# Fitting a minibinder to a PIN domain-containing protein

How do you cover a patch of oily side chains when charged ones lie right beside it? Burying nonpolar surface is favorable, but a charge stripped of water needs a partner. That was the problem posed by this largely helical site on a PIN domain-containing protein from Methanobrevibacter.

The target sequence: MNRLKNETQVIYDANVIIYSLFPEKYNIPVFTASAKKLNNFLFNQDSTIIVPHFIISEIERKGYYNVIDDYFKDLRPSSRFQLMIKLRHNFGDLRKHENFSQEYYEPSDELLDSIENAFIDFNNLDNIDEYYMRKHTDVLNPSIEDKKLILFSKDKKCPIISNDLDLTFFREELINLNLVHEIIDFKSINFNA

The starting binder, 63 residues long: MSERERRLRNYYRVFLYLLSRAGQSADDYSPDELADVFAHFVMMVDDDNGDDEVDELLDEIDS

A model of the two together, with the target as the first chain:
């Protein structure tokens, strides 16, 4: 929490938003409690959660479904559907909060080329095999939405909170290239202060 | 009516039933929202081959 003290604006990755939306009956252990505590911390210090429009689109189009499939695949389709309806309702409530903000963002072609080239170059990092092992992949190919989210942090000069390895693994390199303001790994935030 | 049309009609009937069980109705949604939420329901059923559960819920509706 100390890393976020006095931050006026913070960017959430889509999944961090979704974790906070789950009801107690179907919470995702640790992640739901941590995401709700983080929301409460930011709102109590009058900080803003800010997201670009394509994060809203990602949540509504597939985000709910993907997170439910990851953690609640054992539930019958009817139960998973009712859970999705509850998440949609809870996101509607979050979006009405005075400290939740969204805006349109489109980076320049120059910035998109720069971040694309950065990820091509990251294939040559000394520690890239650690990324491949942790992702269970042999390909480094973050989505266009991830790249735009990184650049949104640069534009807004505020940190992204994410548990996506495509962002968190390359934090130092992205900062050194001046492509992001800051990335904070959601799993590293200590809520027991 | 084709088999595909009957299946979609049955999915929609179950979808509306589940909305009602959650305390909602189709009237709570704009047409675009309703279409989107219904599409997600269909995806969830198709992903798990959930036709048996749909048949079970149709029996509840028709009882």
């Amino acid at each position: 929490m100390n890393r976020l003290k006095n931050e006026t604006q913070v960017i959430y990755d889509a999944n961090v938003i979704i974790y906070s939306l789950f009801p107690e009956k179907y919470n995702i252990p640790v992640f739901t409690a941590s995401a709700k505590k983080l929301n409460n911390f930011l709102f109590n210090q009058d900080s803003t959660i800010i997201v670009p429009h394509f994060i809203i689109s990602e949540i509504e189009r597939k985000g709910y479904y993907n997170v439910i499939d990851d953690y609640f695949k054992d539930l019958r389709p009817s139960s998973r559907f009712q859970l999705m309806i509850k998440l949609r309702h809870n996101f509607g409530d979050l979006r009405k909060h005075e400290n939740f903000s969204q805006e349109y963002y489109e980076p320049s072609d120059e910035l998109l080329d720069s971040i694309e080239n950065a990820f091509i170059d990251f294939n040559n990092l000394d520690n890239i095999d650690e990324y491949y092992m942790r992702k269970h992949t042999d390909v480094l190919n973050p989505s266009i939405e991830d790249k735009k989210l990184i650049l949104f942090s640069k534009d807004k000069k505020c940190p992204i909170i994410s548990n996506d390895l495509d962002l968190t693994f390359f934090r130092e390199e992205l900062i050194n290239l001046n492509l992001v303001h800051e990335i904070i790994d959601f799993k590293s935030i200590n809520f027991n202060a | 009516m084709s088999e595909r049309e009957r299946r979609l009609r049955n999915y929609y009937r179950v979808f509306l039933y589940l909305l009602s069980r959650a305390g909602q109705s189709a009237d709570d949604y704009s047409p675009d929202e309703l279409a989107d939420v219904f599409a997600h329901f269909v995806m969830m059923v198709d992903d798990d081959n959930g036709d048996d559960e749909v048949d079970e819920l149709l029996d509840e509706i028709d009882s």

Every structure and binding outcome here was computed rather than measured. Each mutant was made from, and compared with, the best binder so far, which I'll call the working design.

## 1. L18H+L57M

In models of the complex, L18H+L57M bound far less favorably than the starting design. Binder L18, in helix 1, had rested against target S78 and F81, while L57, in helix 3, only grazed that serine. The mutant had no reliable pose, so its contacts could not explain the loss.

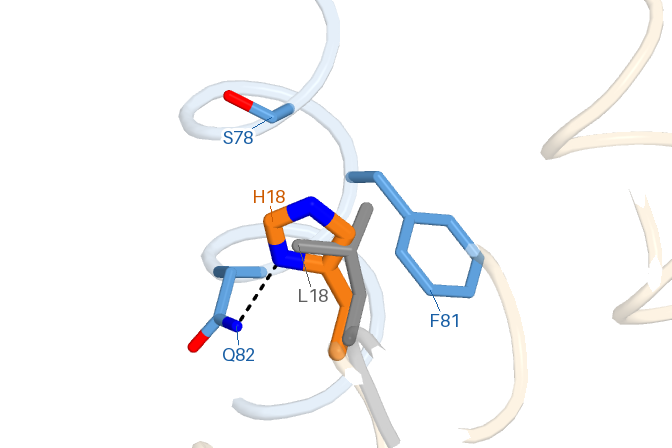
L18H near target S78, F81 and Q82, with the old side chain gray, the new one orange and target residues blue. Throughout, dashed lines are the polar contacts of just the one model drawn; the text goes by what most predictions agree on, which may be fewer bonds.

## 2. M44W

With M44W, predicted recognition of the target improved. The methionine, in binder helix 2, had lain among target Y65, R80, F81 and M84. Tryptophan kept those neighbors, reached target I68 and hydrogen-bonded to target D69. Its broad ring and NH donor probably suited this partly polar surface, even though binder H40 and D47 lost hydrogen bonds. This became the working design.

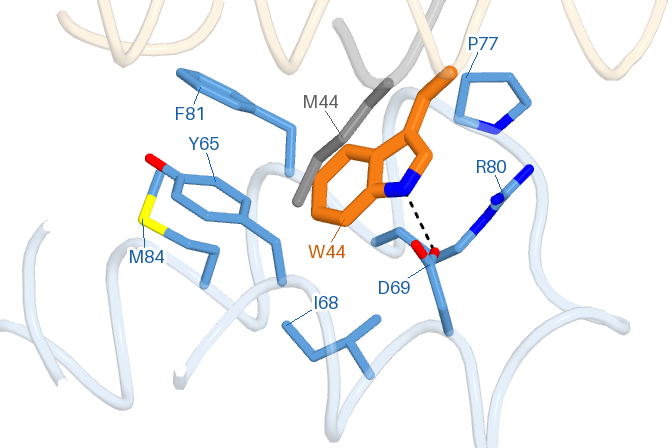
M44W among target Y65, I68, D69, R80, F81 and M84.

## 3. Q24I

The Q24I mutant lost predicted affinity. At this binder loop position, glutamine and isoleucine both merely brushed target I85, so the contacts left the result unexplained.

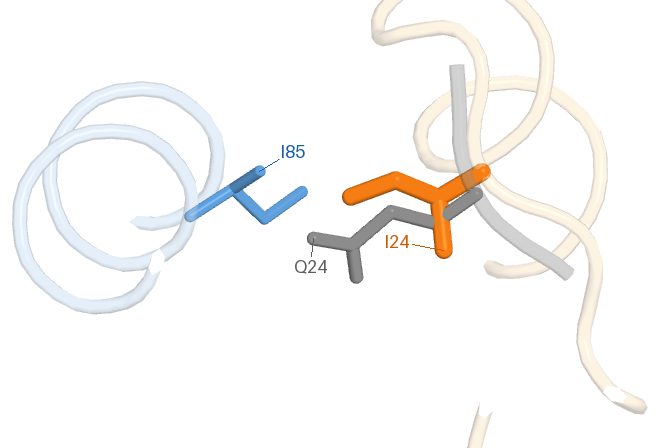
Q24I beside target I85.

## 4. L18G+Y29A

Under L18G+Y29A, modeled binding was much worse. Binder L18 had contacted target S78 and F81, with a backbone hydrogen bond to Q82, and the binder's loop residue Y29 had leaned on target R88. Trimming both side chains plausibly removed useful packing, but no trustworthy pose emerged to show it.

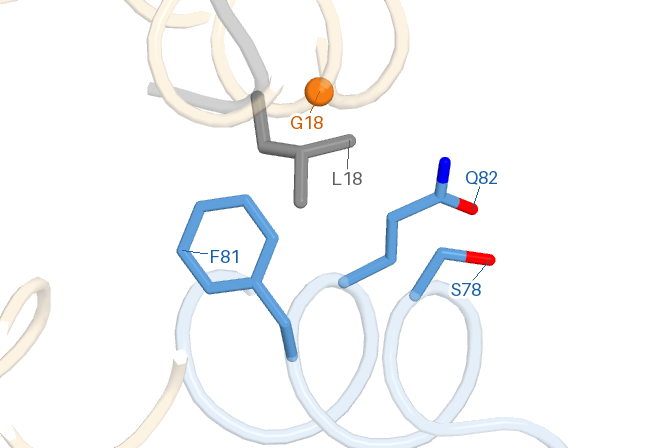
L18G near target S78, F81 and Q82.

## 5. E33N+V37I

In the computed complex, E33N+V37I bound about as favorably as the working design. Both positions lay in binder helix 2. Valine had touched target F81, and isoleucine added M84 and R88. However, that arginine lost its salt bridge to binder E33 and its contact with binder Y29. Gains and losses may have canceled, and the pair was not kept.

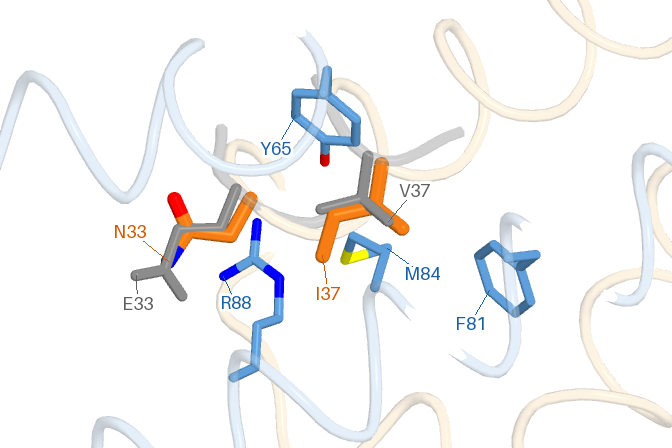
E33N+V37I with target Y65, F81, M84 and R88.

## 6. W44F+E53T

With W44F+E53T, predicted recognition was poorer. Phenylalanine preserved tryptophan's packing and added target P77, but had no donor for target D69. In helix 3, binder E53 had formed a salt bridge with target R76 and hydrogen bonds with target S78. Threonine offered only a hydrogen bond to the arginine and contact with the serine. Either polar loss could have mattered.

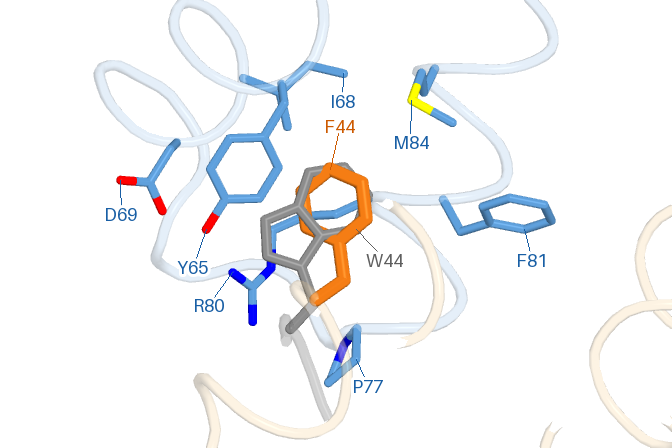
W44F among target Y65, D69, P77, F81 and M84.

## 7. D48W+E53W

The D48W+E53W mutant was predicted to lose affinity. Binder D48, in helix 2, had paired with target R80, as E53 had with target R76. Together the tryptophans spread over the target from D74 to S78, but both salt bridges disappeared. Apparently the added surface did not compensate, even with a new bridge from binder D51 to target R76.

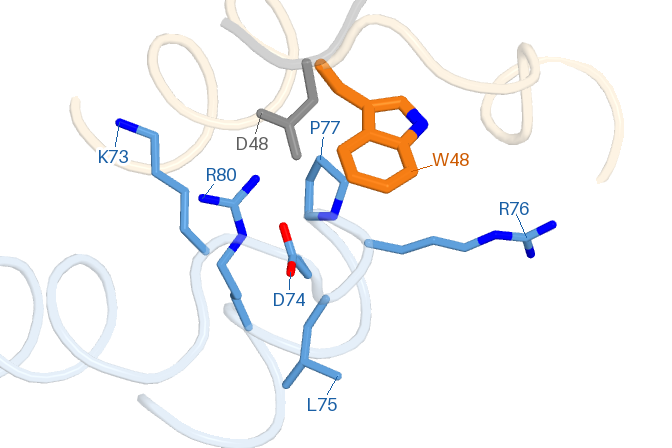
D48W near target D74, L75, R76, P77 and R80.

## 8. W44Y+E56I

Under W44Y+E56I, computed binding was far worse. These mutations removed the indole that bonded to target D69 and a helix 3 carboxylate that paired with target R76. Without a dependable pose, I can't tell you what the replacements did.

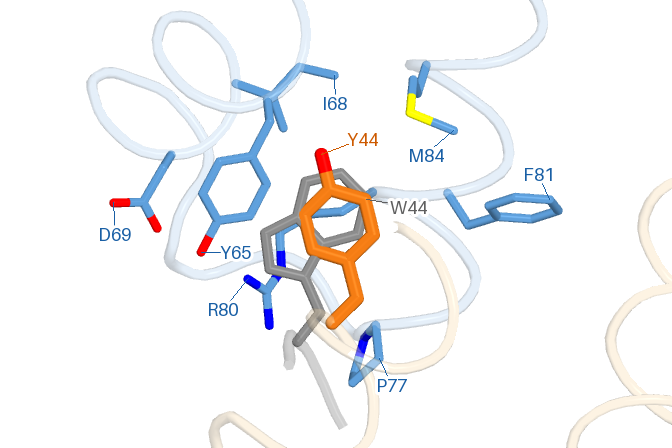
W44Y among target Y65, I68, D69, R80 and F81.

## 9. V37Y+F41M

In the model, V37Y+F41M bound less favorably than the working design. Both helix 2 positions still touched target F81, and the tyrosine also reached target R88. Those contacts gave no clear explanation, although flexible methionine may have supported the target's ring less well than phenylalanine did.

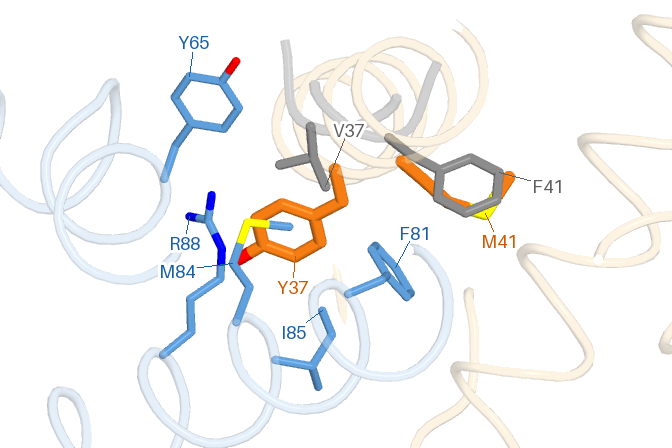
V37Y+F41M with target F81, M84, I85 and R88.

## 10. R21Q+F41Y

With R21Q+F41Y, recognition of the target was predicted to improve. Tyrosine retained phenylalanine's contact with target F81 and extended to P77. In helix 1, binder R21 had lacked a steady partner, and glutamine just skimmed target Q82. Binder L19 slipped away from target I85. The longer aromatic side chain may have helped, as might removing a positive charge near an arginine-rich site. Both mutations joined M44W in the working design.

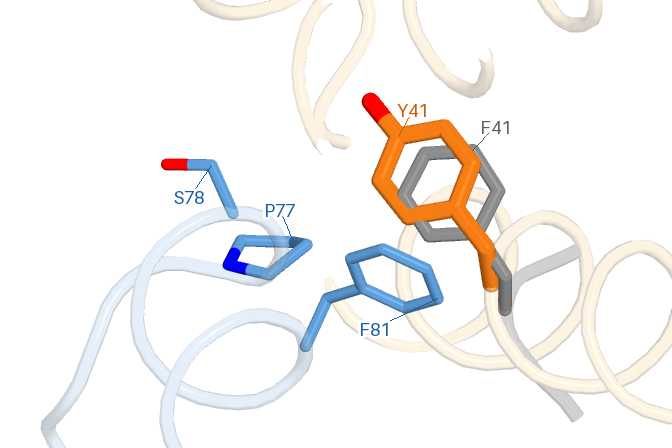
F41Y beside target P77, S78 and F81.

## 11. L18E+D48N

The L18E+D48N mutant lost a great deal of predicted affinity. Glutamate added hydrogen bonds to target S78 and Q82, but placed a charge against target F81, where leucine had been. Asparagine reduced the salt bridge with target R80 to a hydrogen bond, and binder E53 lost a bond to target S78. The new bonds probably could not repay the cost of dehydrating one carboxylate and removing another.

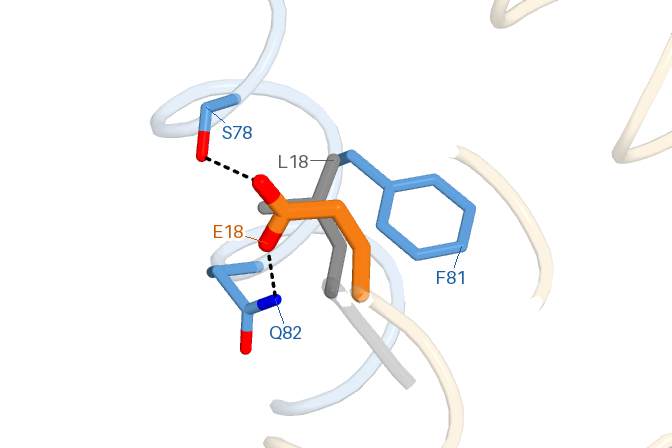
L18E near target S78, F81 and Q82.

## 12. L18Y+E56N

Under L18Y+E56N, predicted binding fell sharply. Tyrosine kept leucine's neighbors and hydrogen-bonded to target S78, but the backbone bond to target Q82 vanished. Asparagine found no lasting partner, and target R76 lost its salt bridges to both binder E56 and E53. Crowding by the ring, lost charge pairing or both could have been responsible.

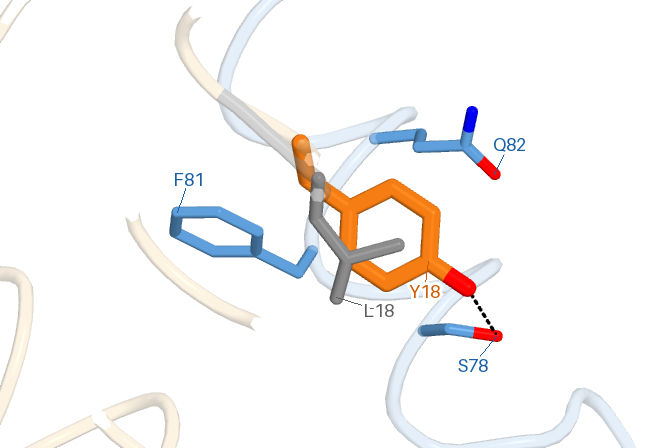
L18Y near target S78, F81 and Q82.

## 13. H40L+Y41F

In the modeled complex, H40L+Y41F bound far less favorably than the working design. Binder H40, in helix 2, had rested on target Y65, which leucine scarcely reached. Restoring phenylalanine gave up target P77. Although some contacts formed elsewhere, binder W44 lost target D69 and P77, suggesting that the disturbance spread along the helix.

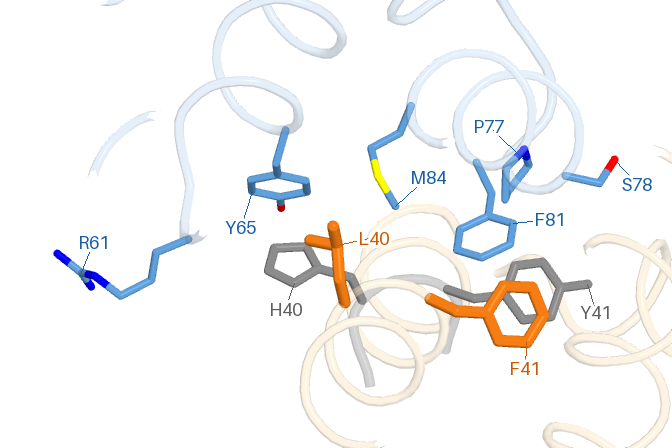
H40L+Y41F with target Y65, P77, F81 and M84.

## 14. D48S+E53Y

With D48S+E53Y, computed recognition was much poorer. Serine still touched target P77 and tyrosine touched target R76, but the salt bridges to target R80 and R76 were gone, along with the hydrogen bonds to S78. As in mutant 7, packing seemed a poor substitute for these two acids.

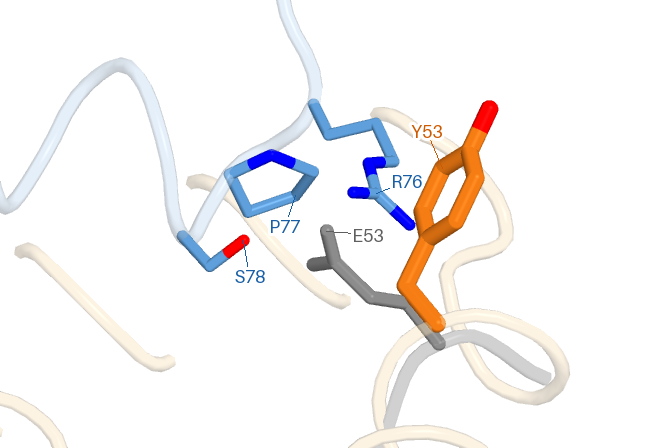
E53Y beside target R76, P77 and S78.

## 15. A22T+V37I

The A22T+V37I mutant gained predicted affinity. In helix 1, threonine kept alanine's contact with target I85 and added Q82. Isoleucine traded valine's contact with target F81 for M84 and R88. Nearby, binder L18 settled against target Q82, binder Q21 hydrogen-bonded to it, and binder L19 regained target I85. Since V37I had appeared in a neutral pair earlier, it is tempting to credit threonine, but neither mutation was tested alone. Both were kept.

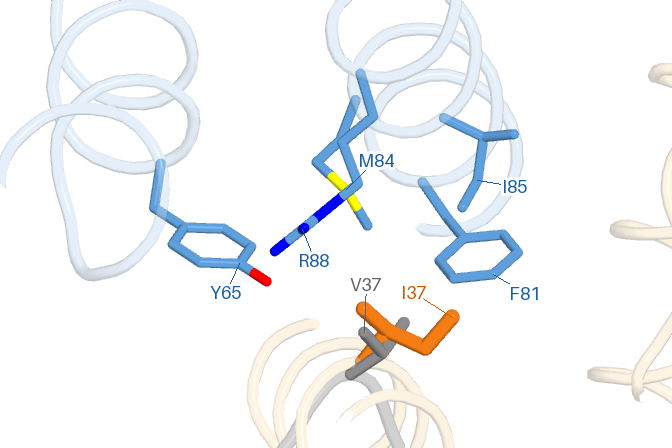
V37I with target F81, M84, I85 and R88.

## The resulting design

The best design carried R21Q+A22T+V37I+F41Y+M44W. It was predicted to bind far better than the start, and its interface was modeled with confidence.

Its sequence: MSERERRLRNYYRVFLYLLSQTGQSADDYSPDELADIFAHYVMWVDDDNGDDEVDELLDEIDS

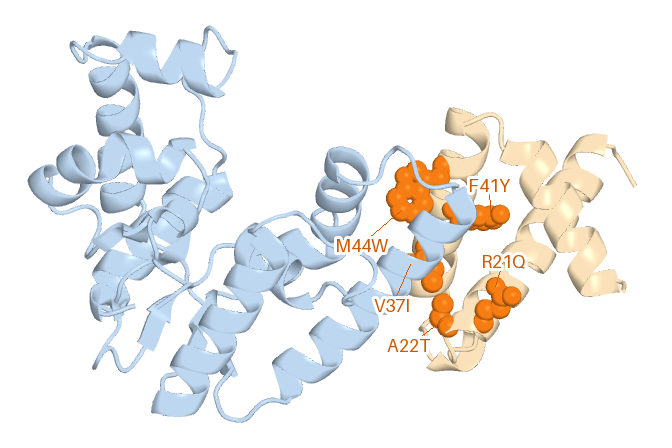
The final complex, with the target pale blue, the binder pale orange and side chains that differ from the start as orange spheres.

So what did this target want? At the center, the predictions favored aromatics on binder helix 2: tryptophan at 44, covering target Y65, F81 and M84 while donating a hydrogen bond to D69, supported by binder Y41 and H40. On helix 1 they favored leucine at 18, joining binder F15 and L19 around target F81. Toward one edge, binder Q21, T22 and I37 supplied modest side chains that met target Q82, M84, I85 and R88. At the other, the predictions favored acids at binder 48, 53 and 56, facing target R80 and R76.

They disfavored trading those acids for neutral or bulky groups, shrinking binder W44 to a single ring, and replacing binder L18 with glycine or with polar, charged or aromatic side chains. Each of those warnings came from paired mutations, so the share belonging to any one position remained uncertain.